Researcher: The target is a bacterial type II toxin-antitoxin system RelE/ParE family toxin.

Target sequence: MLNPNLSKQSAKFLRRLSKGQPKHAKQIAMKLVELVSNPRPHDCAELKGYDYLRVDVGEYRIIYTFDDTTLFVDLIGKRNDDEIYEYSNGSRNAKFLTVV

Starting minibinder: SPIIFYMILEEIFMGPENPEPIREAAKNSGRAARKAEKARKKGDKKKERKYLEKARKAHEVMRNEIRKYLAAQ

In silico complex, binder last:
Amino acid sequence: MLNPNLSKQSAKFLRRLSKGQPKHAKQIAMKLVELVSNPRPHDCAELKGYDYLRVDVGEYRIIYTFDDTTLFVDLIGKRNDDEIYEYSNGSRNAKFLTVV
Amino acid sequence: SPIIFYMILEEIFMGPENPEPIREAAKNSGRAARKAEKARKKGDKKKERKYLEKARKAHEVMRNEIRKYLAAQ
Repeated sequence: MLNPNLSKQSAKFLRRLSKGQPKHAKQIAMKLVELVSNPRPHDCAELKGYDYLRVDVGEYRIIYTFDDTTLFVDLIGKRNDDEIYEYSNGSRNAKFLTVV
Repeated sequence: SPIIFYMILEEIFMGPENPEPIREAAKNSGRAARKAEKARKKGDKKKERKYLEKARKAHEVMRNEIRKYLAAQ
């Protein structure tokens, strides 16, 4: 079972969502619980041109990676958000996850 | 930091619509995470590790209860 590490953006997004859209936040949280124990579920996919993985939960996307000990949740957002869109189109900017 | 993850999951899964086993495991995980945070702020790395392990174990219970609940749907 991996040690979960939420980025600042991911933690902030999830807390805001839990107040405004609690059912959506719960669905995302259930997926995160799965990823901690199984970081490559059958519904994951690699982001083209990156070392990241993604899973979709309804209208949301989780962008993450992992090593032998740690699950790194780099970004959570709506699938059509400009930041998520840039990841999906092969942009190489893992470090801008601290923006917004 | 695993601490913030466990605290956020407690906030999400403590809702009254969740089955009691899930709520209890979420409460236990969040309580342990808050004790780990207190130990971290005091620089007590041994207690921090102890309470992080307790939070991790409660999280595994929560995961198992979520899986059982979903399978029964």

Modeller: All the structures and binding effects we discuss are computed by a prediction model, with none measured in a laboratory.

Researcher: The first round puts F5Y, F13Q and H59Y into the binder. How does it fare?

Modeller: It ranks worse than the start. In the binder's first helix, Phe13 lies against the target's Lys26, Ala29 and Met30, which the smaller, polar Gln13 only grazes. Tyr5 gives up target Val36, while Tyr59, in the third helix, picks it up. Lost nonpolar contact at position 13 is a plausible cost, but this round cannot separate the substitutions.

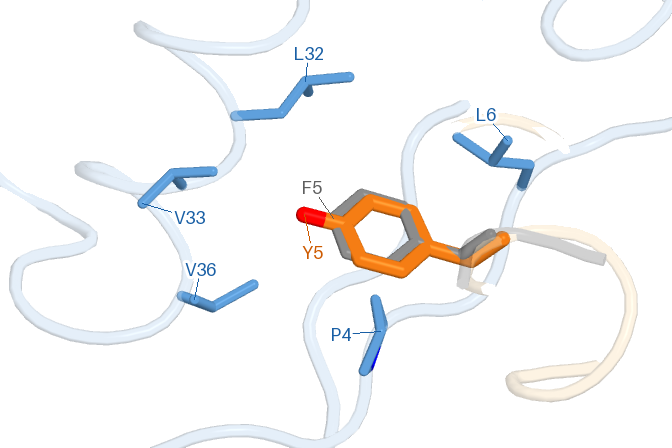
F5Y near target Pro4, Leu6, Leu32 and Val36, with the old side chain gray, the new one orange and target residues blue. Each close-up shows one of several predicted models, with close polar atoms joined by dashes; the text goes by what most predictions agree on, which may be fewer bonds.

Researcher: What about S1L, F13W and R56M?

Modeller: That design scores far below the start. Binder Leu1 gains a backbone hydrogen bond to target Asn5, and Met56 rests more firmly on target Met1 than Arg56 did. Trp13 keeps the target's Lys26 and Met30 but loses Ala29, so the larger ring may fit less well, though any of the substitutions could be responsible.

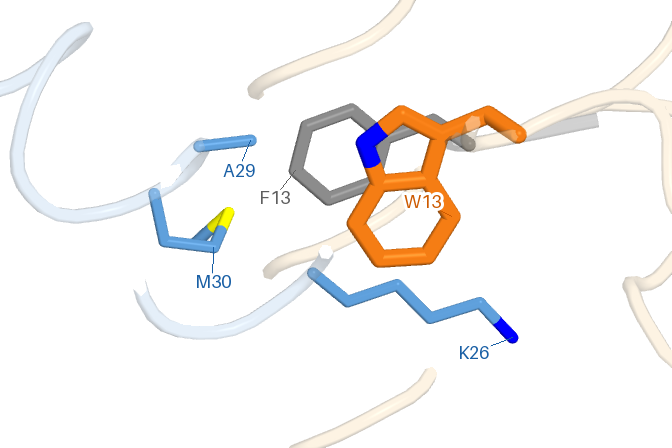
F13W beside target Lys26, Ala29 and Met30.

Researcher: And I12F by itself?

Modeller: It is predicted to bind far worse. Binder Ile12 nestles among the target's Leu14, Ala25, Lys26 and Ala29. Phe12 trades Leu14 for Ser18, and the binder's Ile8 loses Leu14 too. I infer that this spot suits a compact, branched side chain, and that a ring disturbs the packing around it.

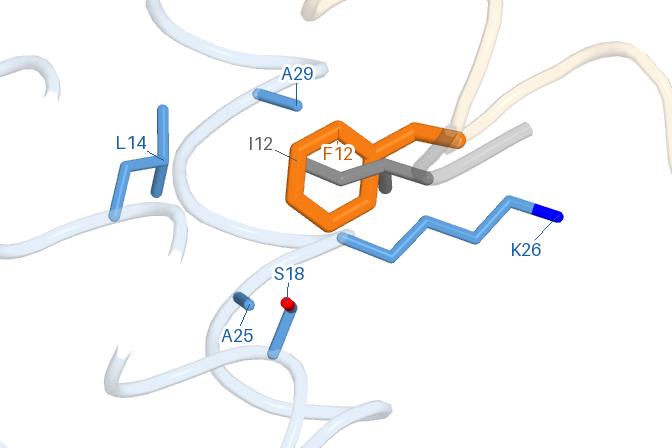
I12F among target Leu14, Ser18, Ala25, Lys26 and Ala29.

Researcher: What does Y6E do?

Modeller: It is computed to be strongly unfavorable. Binder Tyr6 only brushes target Pro4, but Glu6 has no lasting contact at all, and the binder's Pro2 comes off Pro4 as well. The tyrosine may help seat the beginning of the first helix in a way that a charged side chain cannot.

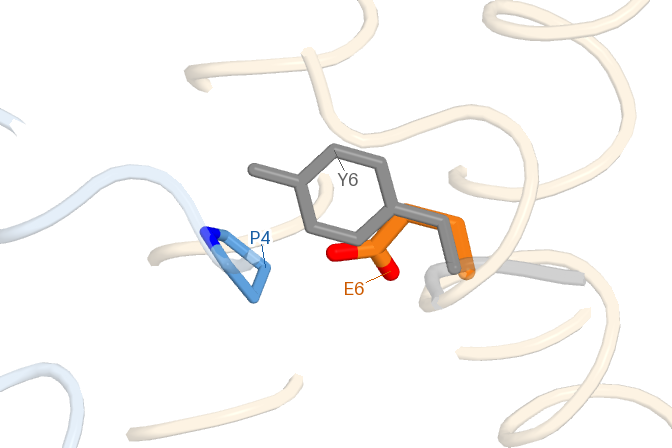
Y6E near target Pro4.

Researcher: How does H59Y do alone?

Modeller: It ranks better than the start and becomes the best design so far. Binder Tyr59 touches the same target residues as His59, Met1 and Val33, while binder Ile12 loses target Leu14. The contacts don't show why it helps, although a larger, less polar ring could cover those hydrophobic side chains better.

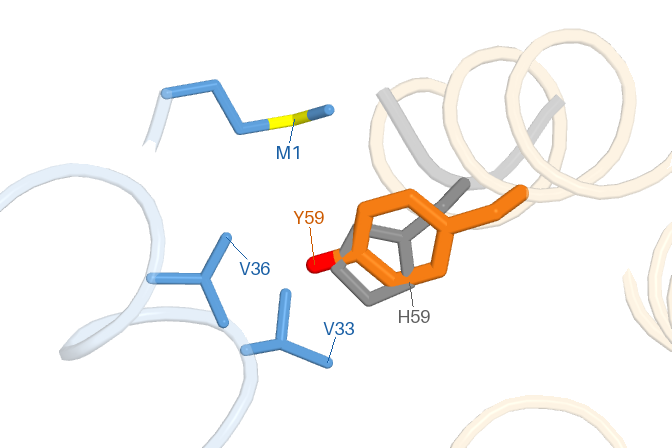
H59Y beside target Met1, Val33 and Val36.

Researcher: With Tyr59 carried forward, what happens with S1K, F13Y and R67L?

Modeller: The result is a much poorer predicted binder. Of the three target residues that Phe13 covers, Tyr13 retains just Lys26, perhaps because its hydroxyl is ill suited to the nonpolar Ala29 and Met30. Binder Lys1 stays as peripheral as Ser1, and Leu67 drops the faint contact Arg67 had with target Ser37. Position 13 is a suspect, but it isn't isolated here.

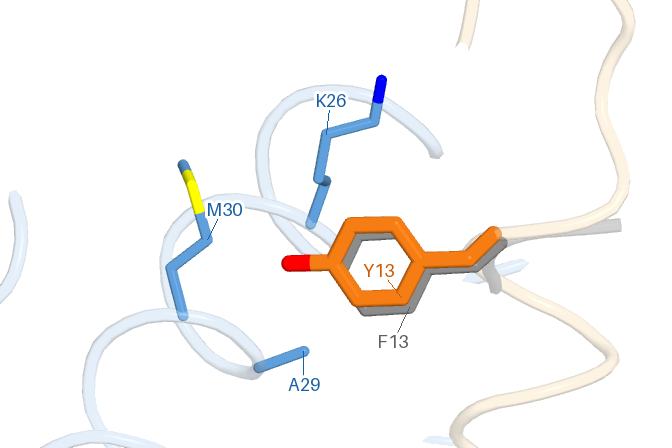
F13Y beside target Lys26, Ala29 and Met30.

Researcher: Suppose F5Y is the only addition.

Modeller: It ranks about level with the best design so far and isn't kept. Either ring at binder position 5 lies on target Pro4, Leu6 and Leu32. The binder's Arg56 gains hydrogen bonds to target Asn3 and the Met1 backbone, with no evident benefit. This design differs from the first round's only in retaining Phe13, which points to F13Q as the cost there.

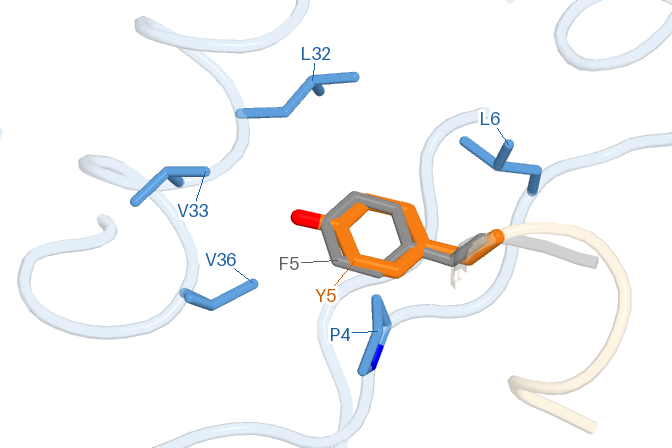
F5Y with target Pro4, Leu6, Leu32, Val33 and Val36.

Researcher: What comes of P2Q?

Modeller: It scores far below the best design so far. Binder Pro2 sits against target Pro4, whereas Gln2 turns to Asn3. Proline is rigid and often suits the start of a helix, so the substitution may sacrifice both a small nonpolar contact and a well-defined backbone shape.

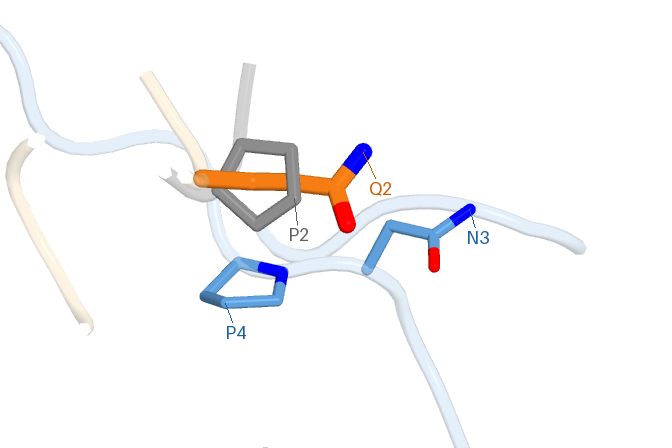
P2Q near target Asn3 and Pro4.

Researcher: And S1M, at the binder's tip?

Modeller: That is predicted to bind much worse. The serine skims target Pro4 and Asn5, and the methionine does the same while also brushing Leu6. Such faint contacts don't explain so large a drop.

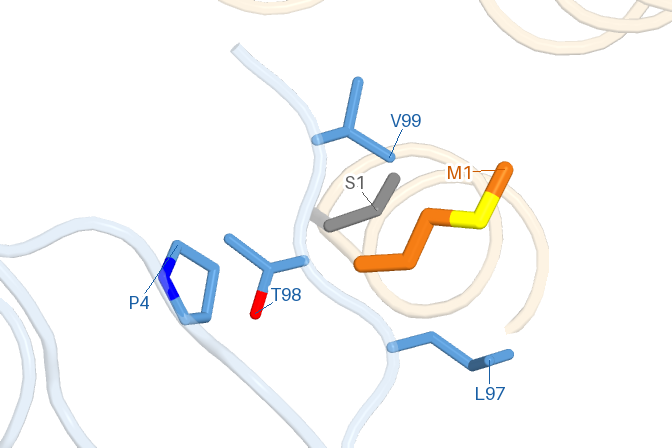
S1M with target Pro4, Leu97, Thr98 and Val99.

Researcher: How about E11D?

Modeller: It ranks essentially the same, so Glu11 stays. The binder's Glu11 lies along target Arg15 and forms a salt bridge with it. Aspartate carries the same charge on a shorter side chain and makes no stable contact. The bridge apparently contributes little, as is common for ion pairs exposed to water.

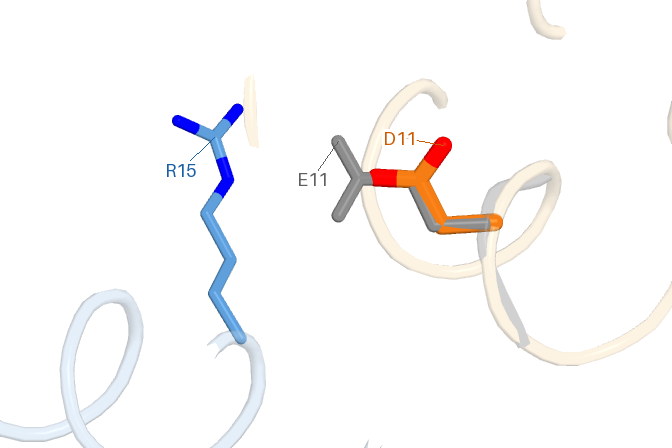
E11D near target Arg15.

Researcher: What if E11G, Y59F and R63M come together?

Modeller: The design scores about even with the best design so far and isn't adopted. Binder Gly11 forfeits the bridge to target Arg15, and Phe59 keeps target Met1 and Val33. Binder Met63 loses the hydrogen bond from Arg63 to target Ser37, but holds Val33 and adds Met1. Unless gains and losses cancel, neither those polar contacts nor the Tyr59 hydroxyl is essential.

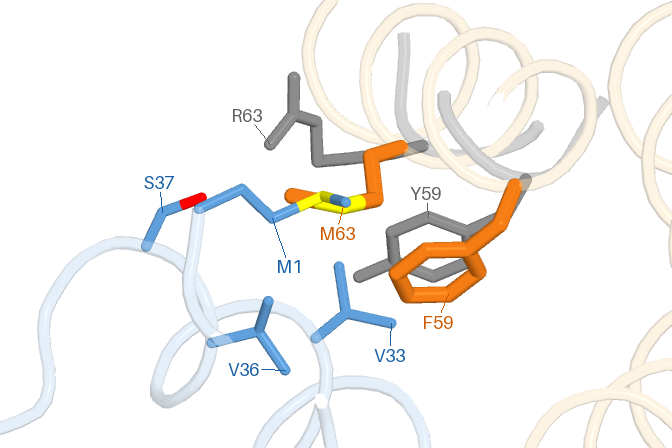
R63M and Y59F with target Met1, Val33, Val36 and Ser37.

Researcher: Take F5Y, F13M and I66F.

Modeller: That combination is computed to be unfavorable. Binder Tyr5 keeps the contacts of Phe5, and Phe66 meets target Met30 more fully than Ile66. Met13, however, loses target Lys26 and Met30 and hardly reaches Ala29. A flexible chain may be a poor stand-in for the flat ring, although I66F could share the blame.

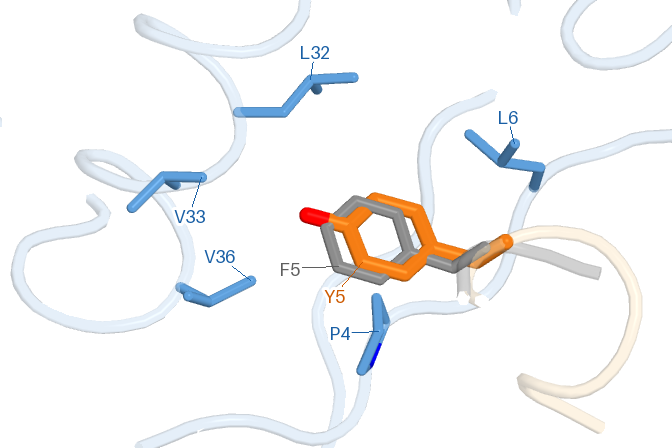
F5Y amid target Pro4, Leu6, Leu32, Val33 and Val36.

Researcher: Where do P2L, E11A and I66V land?

Modeller: They rank far worse. Binder Leu2 touches target Asn3 as well as Pro4, Ala11 gives up target Arg15, and Val66 rests on target Met30. More tellingly, binder Phe5 loses target Leu6 and Leu32, while new contacts appear with the target's Leu97 and Val100. The binder seems to shift. Removing Pro2 is a plausible cause given P2Q, but this round doesn't single it out.

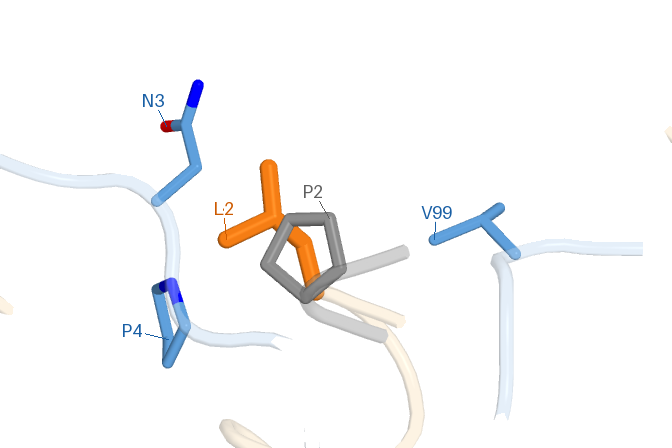
P2L with target Asn3, Pro4 and Val99.

Researcher: What do F5Y, L9I and E60I give?

Modeller: They give a better predicted binder, now the best design so far. The partners stay the same: binder Tyr5 has target Pro4, Leu6 and Leu32, Ile9 has Ala29, and Ile60 has Met1. Binder Ile12 also regains target Leu14. Isoleucine plausibly suits that methionine better than charged glutamate does. F5Y alone made no clear difference, but I can't divide the credit within this combination.

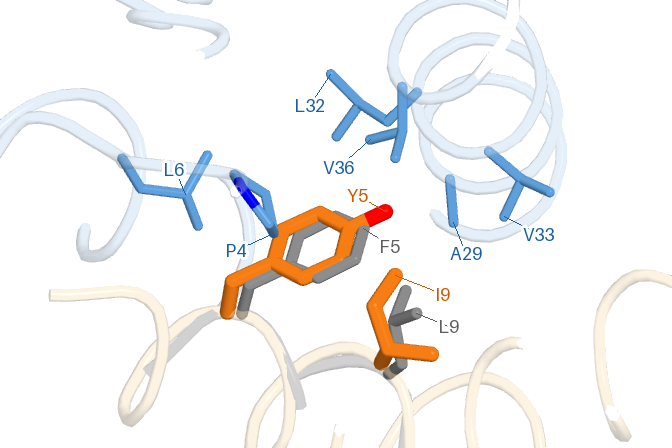
F5Y and L9I with target Pro4, Leu6, Ala29, Leu32 and Val36.

Researcher: Carrying all three forward, what about I4D, Y5F and F13L?

Modeller: The design is predicted to bind far worse. Binder Ile4 lightly touches target Leu6, Ala11 and Arg15, and Asp4 loses them all. Phe5 adds target Val36, and Leu13 keeps the partners of Phe13, though binder Leu70 leaves target Met30. A charge beside a largely nonpolar patch, or the missing ring at 13, could account for the drop.

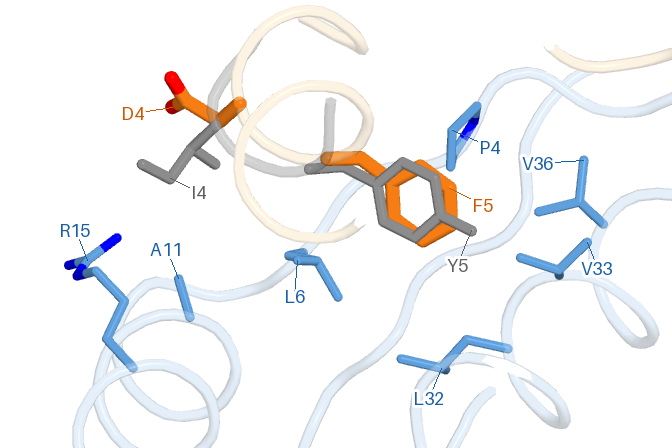
Y5F and I4D with target Pro4, Leu6, Ala11, Arg15, Leu32 and Val36.

Researcher: And P2V, Y59F and I60T?

Modeller: That scores well below the best design so far, a large loss. Binder Val2 touches target Pro4 and Asn5, and Phe59 adds Val36, but the smaller, more polar Thr60 scarcely meets target Met1. Y59F appeared in a neutral combination earlier, so I suspect losing Pro2 or Ile60. New hydrogen bonds to the backbone of target Leu6 and Leu32 don't compensate.

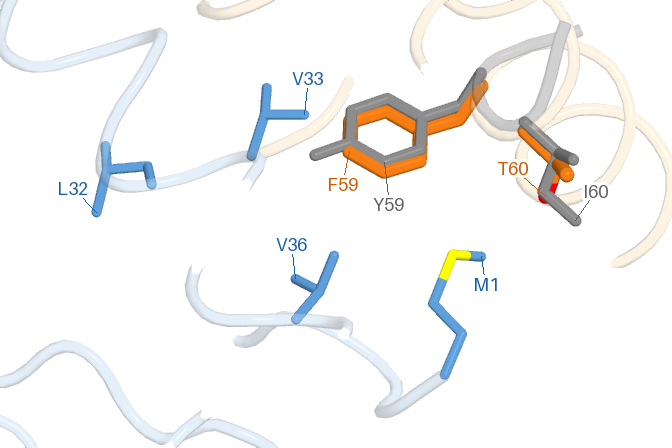
Y59F and I60T with target Met1, Leu32, Val33 and Val36.

Researcher: What does R56F do on its own?

Modeller: It is computed to be highly unfavorable. Binder Arg56 lies against target Met1, while Phe56 contacts Asn3 instead. The binder's Tyr59 also loses Met1, and its Pro2 loses target Pro4. The rigid ring may disturb how the target's N-terminal segment settles against both helices.

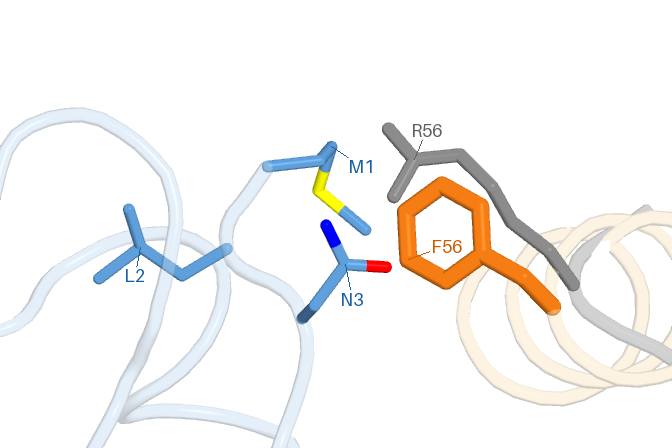
R56F with target Met1, Leu2 and Asn3.

Researcher: And R56F together with S1A and R63K?

Modeller: That ranks worse than the best design so far, though less severely than R56F alone. Binder Phe56 now spans target Met1, Leu2, Asn3 and Pro4, and Ala1 makes backbone hydrogen bonds to target Asn5 and Leu6. Lys63 keeps target Val33 and adds Met1, but lacks the bond to Ser37. Again binder Pro2 and Tyr59 lose Pro4 and Met1 respectively, suggesting the new contacts displace more useful ones.

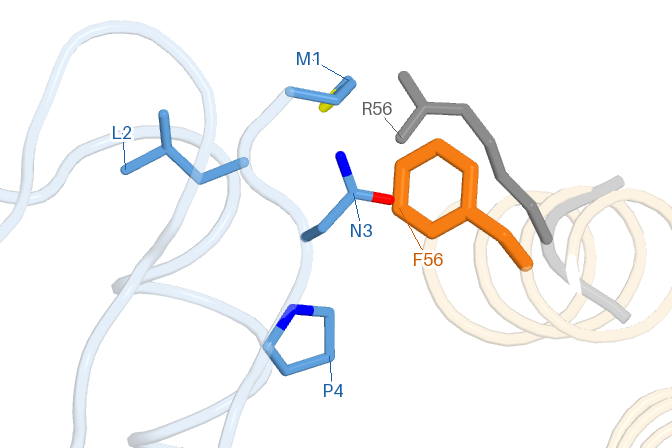
R56F with target Met1, Leu2, Asn3 and Pro4.

Researcher: Which design is best overall?

Modeller: The one carrying F5Y, L9I, H59Y and E60I. It ranks far better than the start, and its interface is predicted with confidence.

Final sequence: SPIIYYMIIEEIFMGPENPEPIREAAKNSGRAARKAEKARKKGDKKKERKYLEKARKAYIVMRNEIRKYLAAQ

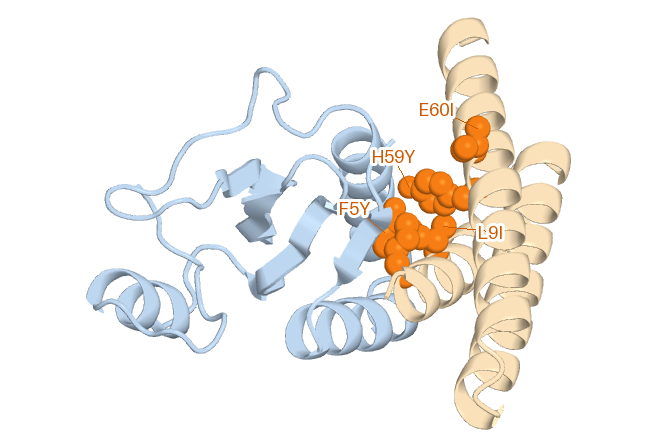
The final complex, with the target pale blue, the binder pale orange and side chains that differ from the start as orange spheres.

Researcher: So what does this target want from a binder?

Modeller: The predictions favor a mostly hydrophobic face on two helices. On the binder's first helix, that means Pro2 against target Pro4, and phenylalanine or tyrosine at 5 over Pro4, Leu6 and Leu32. Aliphatic side chains at 8, 9 and 12 cover the target's helices around Leu14 and Ala29. Phe13 spans target Lys26, Ala29 and Met30, and every design replacing it ranks worse, though always with other substitutions present.

On the third helix, they favor Tyr59 over histidine against target Met1 and Val33, with phenylalanine apparently tolerated. Arg56 and, less certainly, Ile60 suit target Met1, while binder Ile66 and Leu70 cover target Met30. The salt bridge to target Arg15 looks dispensable, and the hydrogen bond to Ser37 may be too.

The predictions argue against phenylalanine at binder positions 12 and 56, glutamate at 6, methionine at 1, replacing Pro2 and possibly aspartate at 4. They favor preserving the close nonpolar fit over adding contacts at its edges.